# Tuning an antibody Fv against a PqqD family protein

The target was an HPr-rel-A system PqqD family protein from Sphingomonadales: MIQKYRAAPKDDLIWHDLDSMTLIFHRPSGITHMLADPVPAIIEVMEDAPLSAAEIASRLTASFDVEAGADSENIVLARMEELLALGLVSRVSG

The starting binder was an antibody Fv: VH: EVQLQESGPSLVKPSQTLSLTCSVTGDSSTNGVWNWIRKFPGNKLEYMGYIVIFDYTRYNPSLKSRISITRDTSKNQYYLQLNSVTTEDTATYYCAREEFGVGMAYWGQGTTLTVSS VL: DVLMTQTPLSLPVSLGDQASISCRSSQSVRRSRGYNLLEWYLQKPGQSPKLLIYKNSNRLSGVPDRFSGSGSGTDFTLKISRVEAEDLGVYYCFQTLHPPRTFGAGTKLELK

Backbone model:
Amino acid sequence: MIQKYRAAPKDDLIWHDLDSMTLIFHRPSGITHMLADPVPAIIEVMEDAPLSAAEIASRLTASFDVEAGADSENIVLARMEELLALGLVSRVSG
Amino acid sequence: EVQLQESGPSLVKPSQTLSLTCSVTGDSSTNGVWNWIRKFPGNKLEYMGYIVIFDYTRYNPSLKSRISITRDTSKNQYYLQLNSVTTEDTATYYCAREEFGVGMAYWGQGTTLTVSS
Amino acid sequence: DVLMTQTPLSLPVSLGDQASISCRSSQSVRRSRGYNLLEWYLQKPGQSPKLLIYKNSNRLSGVPDRFSGSGSGTDFTLKISRVEAEDLGVYYCFQTLHPPRTFGAGTKLELK
């Protein structure tokens, strides 16, 4: 039983580049979030389908030319806790 | 409809501080970036800086020690302060709202400042 | 600072002509995700600048489809397929990738 996550619906998010940061407005909450890499990329890779932390980490290595492995998965898991608290991702129930 | 209007003095003496206000009316979405731009005689545009949520600011380094951008969300206003002005600061000053995912879609009408002894 | 070089500085036209305005940046304004943080503005006499094109090729709502942006990296072109009187004024390119954000010097589109 592998935990998968789902990003907030695409139509609920407005994205904006601002220097080295990404701003995301979440329409349902009315809150604007100021986010730095890799957090925006974690949300982007889930655009089409729910993914596990390992799948997210694998896609980030392809996009950012970084090493895949337990370290990248742990970074994703830590950021996932933050994203869950903000309501920008949700758990997919098994 | 979102509308922006700059206000402030039209004449300031060298070494003084310029203070301008941008007043926003109409639909006041909070998901924007609030910019200041100026146009010099001869039609050269210079980007001055912005303020965004959490009062995060960024300034053109050419103005860093002299510029301050602030806001009052309860009044739907944001402010430009430029210290120690010289005649080289003579310009038309604009505020502009940058729409997320787009750019500076809303501009004020501009206010012309002359710096002269 | 990223230098934005526009050519020509003055572009005389007749109504109905096609017009092309070039903007060249001293550094690439392309993000790693492939899109270009380049905008085009028009300032008509007595008016404030107006956004026409963002991310090089997206027209702002209400901008006629005779305006198109093309190019990538360091070389960009704004084309007007059939110039109308309302299109006259000064066009500026603007990059937002590299702080400080910088404008080109402008291209004045004017009647012959």

The site centred on the target strand carrying His16, Asp17 and Leu18, and the following loop at Asp19. The heavy chain covered His16, Asp19 and a hydrophobic face including Leu18, Leu23 and Phe25, while the light chain met Asp17 and helical Glu44.

Binder residues carry H: (heavy) or L: (light) and are numbered sequentially along each chain; target residues have no prefix. All structures, and all verdicts on binding, were computed rather than measured.

## Variant 1

H:phenylalanine 100 to isoleucine was paired with L:arginine 101 to aspartate. The phenylalanine, in CDR-H3, lay against His16, Leu23, Phe25 and Thr32; the CDR-L3 arginine grazed Leu18. Together, the replacements severely compromised predicted affinity, and the starting design remained the incumbent. No reliable complex emerged. Losing the ring or adding a carboxylate near an acidic site could each have been responsible.

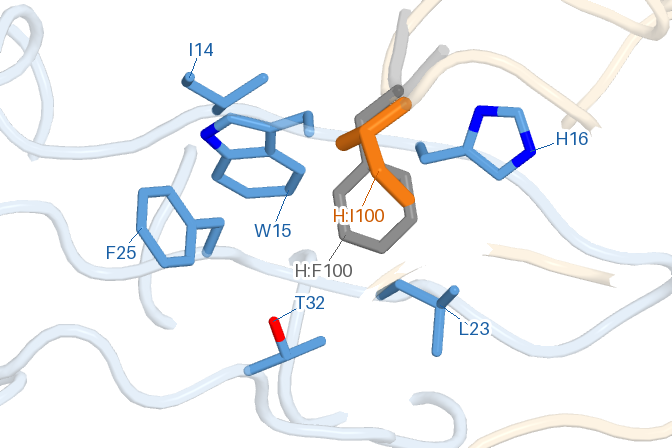
H:phenylalanine 100 (gray) to isoleucine (orange), with target residues including His16, Leu23 and Phe25 in blue. Each close-up shows one of several predicted models, with close polar atoms joined by dashes; only those that persist from model to model count as bonds in the text.

## Variant 2

H:glycine 101 to serine came with L:tyrosine 35 to lysine. The glycine backbone hydrogen-bonded to Trp15 and His16, and the CDR-L1 tyrosine to Asp17. The pair likely left complex formation about the same and was not kept. Serine held only the His16 bond, and lysine found no lasting partner, suggesting that the lost contacts were dispensable.

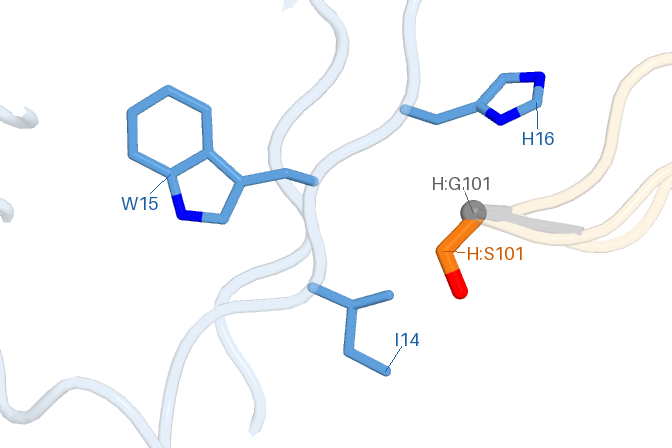
H:glycine 101 to serine, beside Ile14, Trp15 and His16.

## Variant 3

H:threonine 30 to glycine accompanied L:arginine 31 to lysine. The CDR-H1 threonine had no stable target contact, while the arginine formed a salt bridge with Asp17. The model estimated that binding rose, and this became the incumbent. Lysine kept the bridge and glycine stayed clear of the target, so the contacts did not explain the gain.

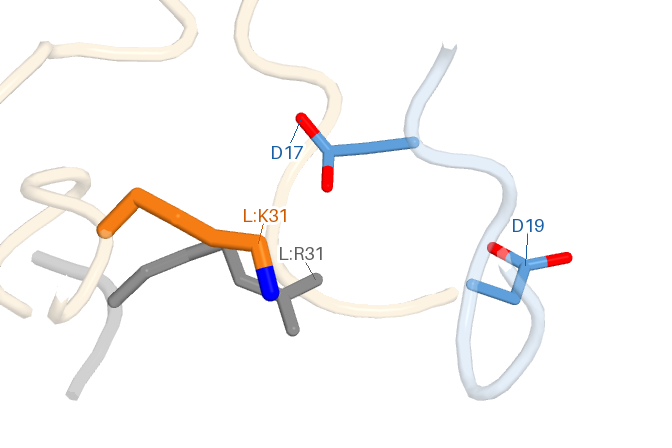
L:arginine 31 to lysine, with Asp17 and Asp19.

## Variant 4

Both replacements lay in CDR-L1: L:arginine 33 to asparagine and L:tyrosine 35 to arginine. The old arginine paired with Glu44, and the tyrosine bonded to Asp17. Predicted binding strength grew, and the variant took over as incumbent.

L:Arg35 now bridged both Asp17 and Glu44, and L:Asn33 hydrogen-bonded to Asp17. L:Lys31 also reached Ser20 and the backbones of Asp19 and Met21, although the heavy chain gave up some packing on Leu18 and Asp19. A guanidinium placed between two carboxylates plausibly helped, but neither replacement was tested alone.

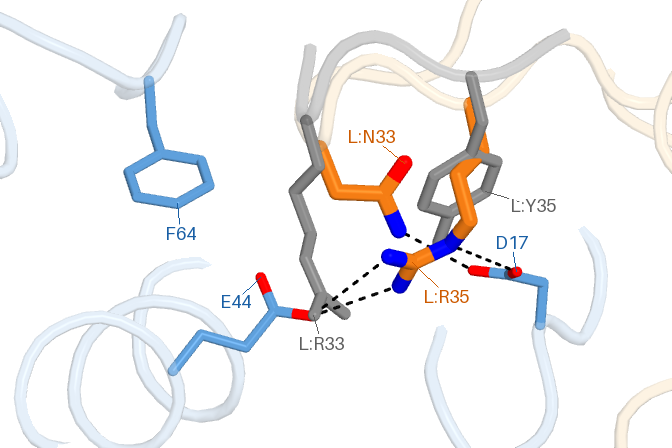
L:arginine 33 to asparagine and L:tyrosine 35 to arginine near Asp17, Glu44 and Phe64, with the old binder superposed on the new pose.

## Variant 5

Next came H:asparagine 31 to serine and H:phenylalanine 100 to arginine. The asparagine brushed Phe25 and Thr32, and the ring's contacts by now included Ile14. The pair hurt predicted binding badly and was dropped. There was no dependable pose to inspect, but a charge would probably sit poorly on that largely nonpolar patch.

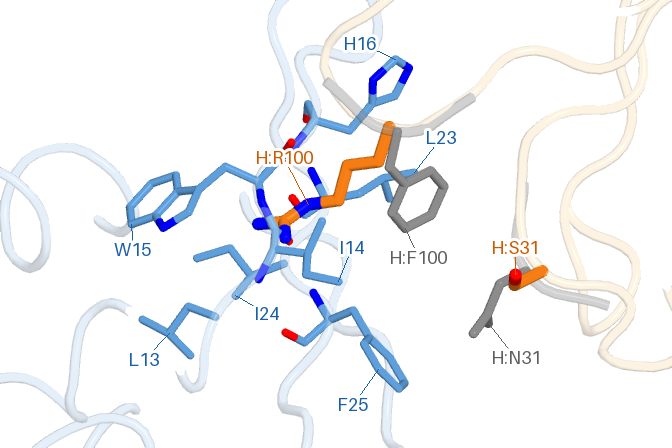
H:phenylalanine 100 to arginine and H:asparagine 31 to serine, overlaid on the earlier pose near Ile14, His16, Leu23 and Phe25.

## Variant 6

H:phenylalanine 54 to asparagine was combined with H:glycine 101 to serine. This CDR-H2 phenylalanine only skimmed Thr32; the glycine still bonded to Trp15 and His16. Computed affinity was roughly conserved, and the incumbent stayed. Asparagine made no persistent contact, serine again lost the Trp15 bond, and H:Ile53 picked up Met34. The ring at H:54 appeared to be peripheral.

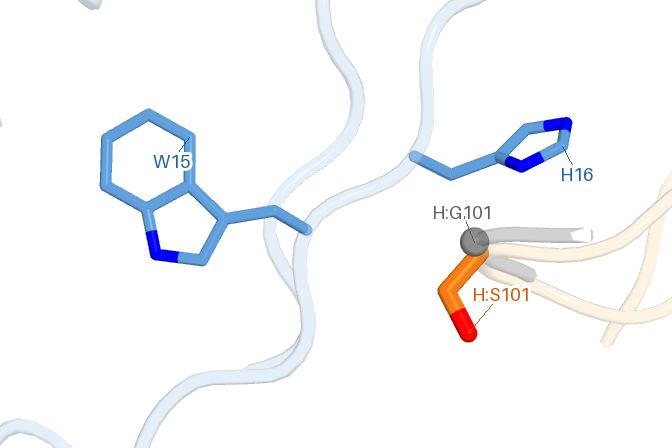
H:glycine 101 to serine, next to Trp15 and His16.

## Variant 7

H:tyrosine 50 to tryptophan joined L:asparagine 33 to histidine. The CDR-H2 tyrosine rested on Leu18 and hydrogen-bonded to Asp19; the asparagine bonded to Asp17. These replacements likely disfavored complex formation and were discarded. Tryptophan kept the tyrosine's contacts and added packing on Asp19 and Met21, while histidine switched to Glu44. The extra bulk or the lost Asp17 bond may have outweighed those additions.

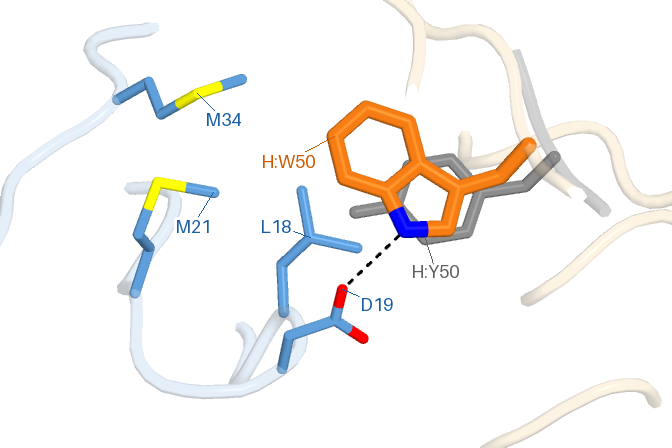
H:tyrosine 50 to tryptophan, among Leu18, Asp19, Met21 and Met34.

## Variant 8

H:asparagine 31 to histidine went with L:arginine 101 to tryptophan. The asparagine lightly touched Phe25 and Thr32, and in the incumbent the arginine was salt-bridged to Asp19. By the model's estimate binding diminished, so neither was retained. Histidine settled against Phe25 and tryptophan against Leu18, but this packing apparently did not repay the lost charge pair.

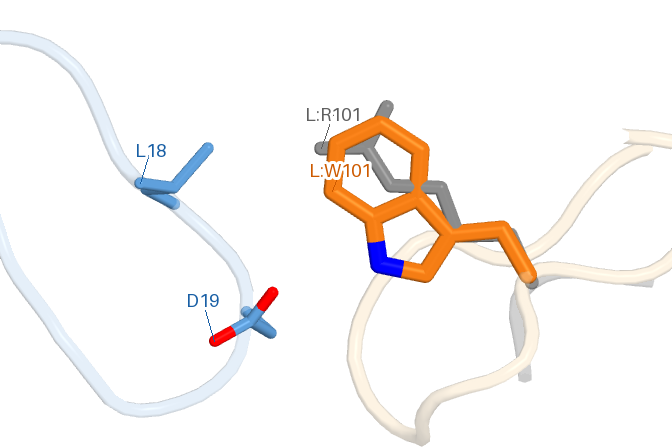
L:arginine 101 to tryptophan, with Leu18 and Asp19.

## Variant 9

CDR-L1 received L:lysine 31 to asparagine and L:serine 32 to lysine. The original lysine engaged Asp17, Ser20 and the nearby backbone, and the serine hydrogen-bonded to Asp37. Modelled binding strength shrank, and the incumbent stood.

L:Lys32 formed a salt bridge with Asp37, but L:Asn31 offered only a hydrogen bond to Asp17. L:Asn33 and L:Leu37 let go of Asp17, and L:Arg101 lost its Asp19 bridge. The positive charge seemed more useful at position 31 than one residue along.

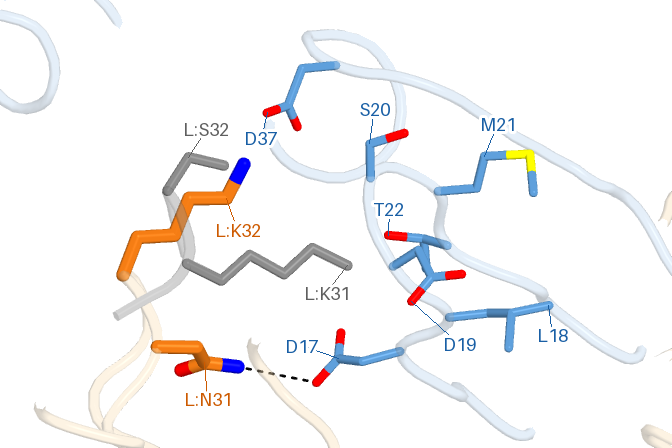
L:lysine 31 to asparagine and L:serine 32 to lysine, with Asp17 through Thr22 and Asp37.

## Variant 10

Here the replacements were H:arginine 58 to leucine and L:lysine 55 to aspartate. The CDR-H2 arginine paired with Asp19, and the CDR-L2 lysine just reached Asp17. They hurt predicted binding and were set aside. Leucine scarcely met Asp19, aspartate had no stable contact, and L:Arg35 lost its Glu44 bridge. A less positive binder probably suited this acidic surface less well.

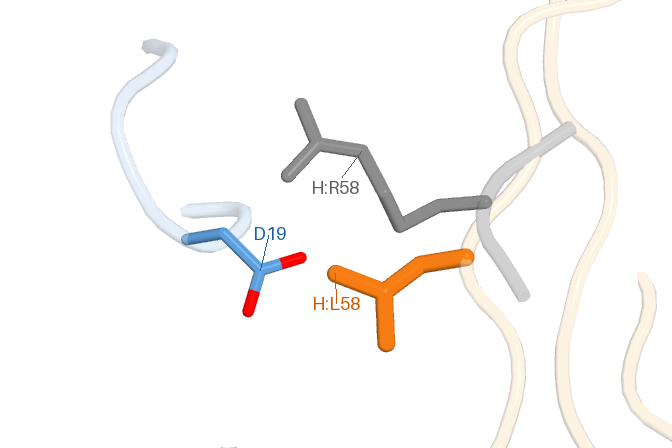
H:arginine 58 to leucine, beside Asp19.

## Variant 11

H:tyrosine 56 to tryptophan was tried with H:phenylalanine 100 to tryptophan. The tyrosine lay on Met34, and the phenylalanine on the patch around Leu23 and Phe25. Predicted affinity was essentially conserved, leaving the incumbent in place. Both indoles kept the old contacts, H:Trp56 adding Met21 and H:Trp100 adding Trp15. There seemed to be room for larger rings, but no net reward.

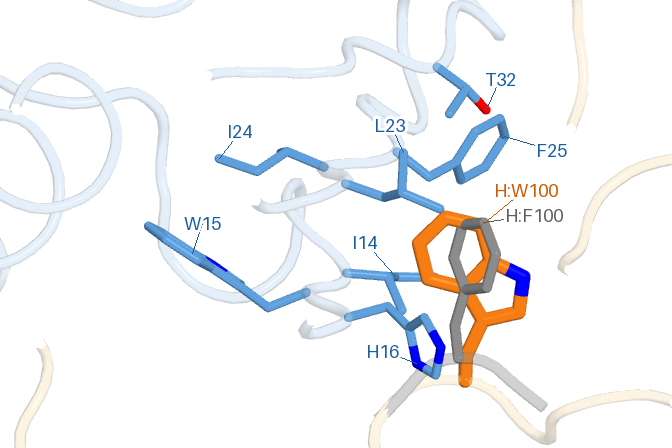
H:phenylalanine 100 to tryptophan, with Ile14, Trp15, His16, Leu23, Phe25 and Thr32.

## Variant 12

H:glycine 101 to glutamate came with L:threonine 96 to aspartate. The glycine bonded to Trp15 and His16, and the CDR-L3 threonine grazed Asp19. The pair was predicted to disfavor complex formation and was not kept. Glutamate touched Ile14 and held the His16 bond but lost Trp15; aspartate stayed at the fringe of Asp19. Since the serine variants had tolerated losing that bond, added negative charge or bulk was the likelier cause.

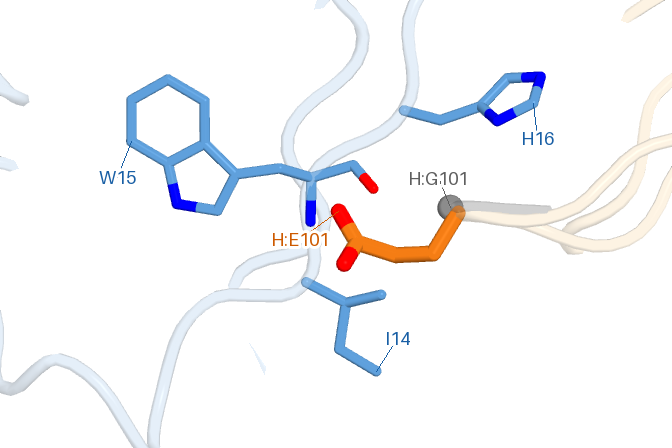
H:glycine 101 to glutamate, beside Ile14, Trp15 and His16.

## Variant 13

H:tyrosine 50 to threonine accompanied L:threonine 96 to serine. The tyrosine engaged Leu18 and Asp19, while L:Thr96 only brushed Asp19. The model estimated weaker binding, and the incumbent held. Serine made the same glancing contact, but H:Thr50 no longer held the target. H:Val33 left Leu18, and the bridges from L:Arg35 to Asp17 and L:Arg101 to Asp19 disappeared, suggesting that the tyrosine helped seat its neighbours.

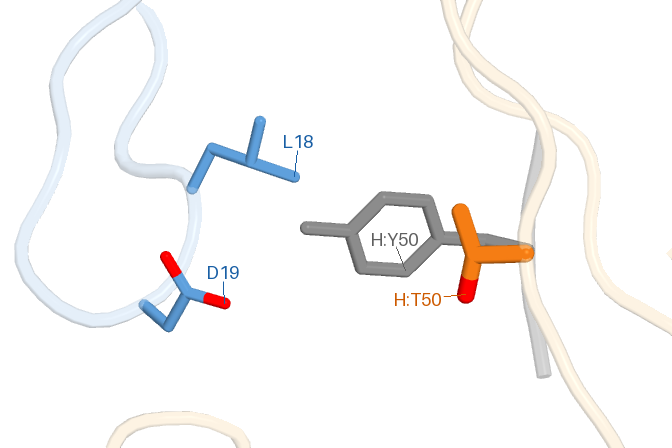
H:tyrosine 50 to threonine, with Leu18 and Asp19.

## Variant 14

CDR-H3 received H:glutamate 98 to histidine and H:glycine 101 to tyrosine. Both original residues hydrogen-bonded to His16, the glycine also to Trp15. Predicted binding strength shrank sharply, and the variant was dropped. With no trustworthy pose the cause remained open: His16 may have needed its carboxylate partner, or tyrosine may have crowded the strand.

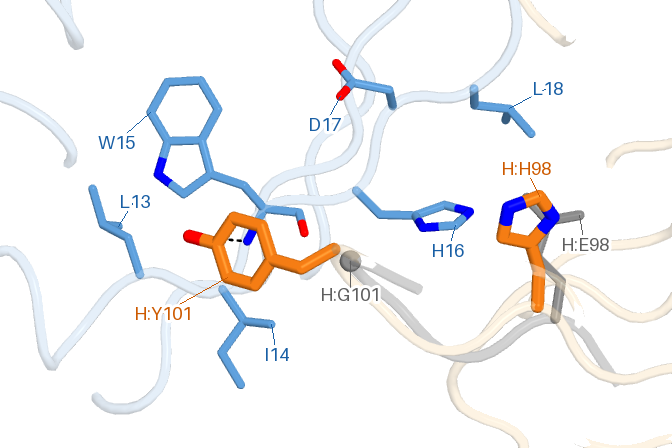
H:glycine 101 to tyrosine and H:glutamate 98 to histidine, along Leu13 through Leu18.

## Variant 15

H:glutamate 98 to histidine was then paired with L:lysine 31 to methionine. The glutamate bonded to His16, and the lysine to Asp17 and the nearby backbone. The combination greatly hurt predicted binding and was discarded. Again no pose could be assigned with confidence. Two large losses sharing H:His98 cast suspicion on it, though methionine also lacked the lysine's charge and side-chain hydrogen-bond donors.

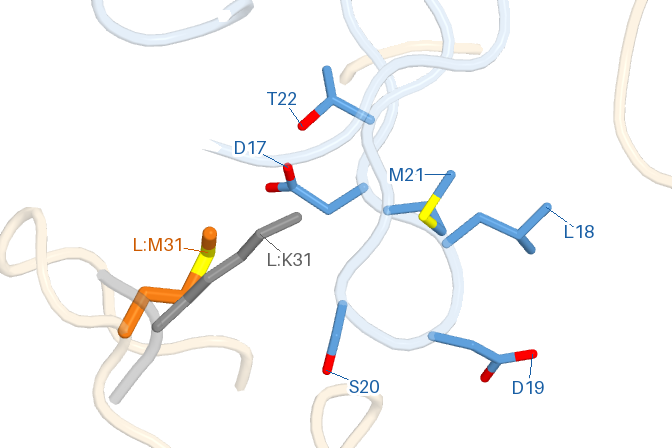
L:lysine 31 to methionine, with Asp17 through Thr22.

## The best design and what the target wanted

Variant 4, which also carried the replacements of variant 3, was the best overall: VH: EVQLQESGPSLVKPSQTLSLTCSVTGDSSGNGVWNWIRKFPGNKLEYMGYIVIFDYTRYNPSLKSRISITRDTSKNQYYLQLNSVTTEDTATYYCAREEFGVGMAYWGQGTTLTVSS VL: DVLMTQTPLSLPVSLGDQASISCRSSQSVRKSNGRNLLEWYLQKPGQSPKLLIYKNSNRLSGVPDRFSGSGSGTDFTLKISRVEAEDLGVYYCFQTLHPPRTFGAGTKLELK

It was predicted to bind better than the start, with moderate confidence in the modelled interface.

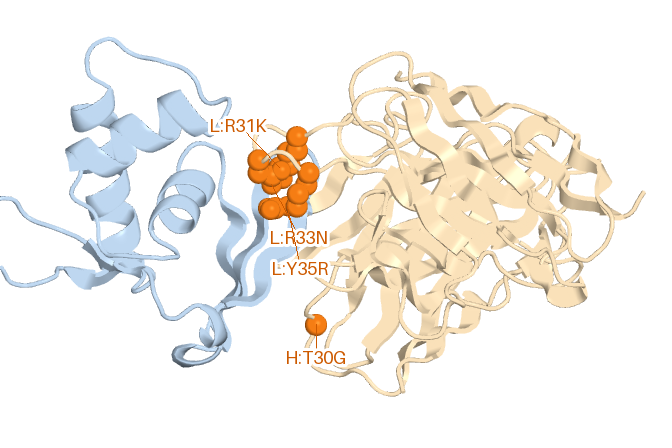
The final complex, with the target pale blue, the binder pale orange and side chains that differ from the start as orange spheres.

On the nonpolar face, the predictions favored aromatic rings: phenylalanine or tryptophan at H:100 over Leu23 and Phe25, tyrosine or tryptophan at H:56 on Met34, and tyrosine at H:50 against Leu18 and Asp19. Beside His16 they favored glutamate at H:98 and a small residue, glycine or serine, at H:101.

Around the acids they favored well-placed cations: L:Lys31 at Asp17, supported by L:Asn33; L:Arg35 between Asp17 and Glu44; and H:Arg58 and L:Arg101 at Asp19.

Because replacements always came in pairs, these single-position preferences remained inferences. Within that limit, the predictions argued against removing those cations, adding carboxylates nearby, giving up the ring at H:100, resizing H:Tyr50 or crowding H:101.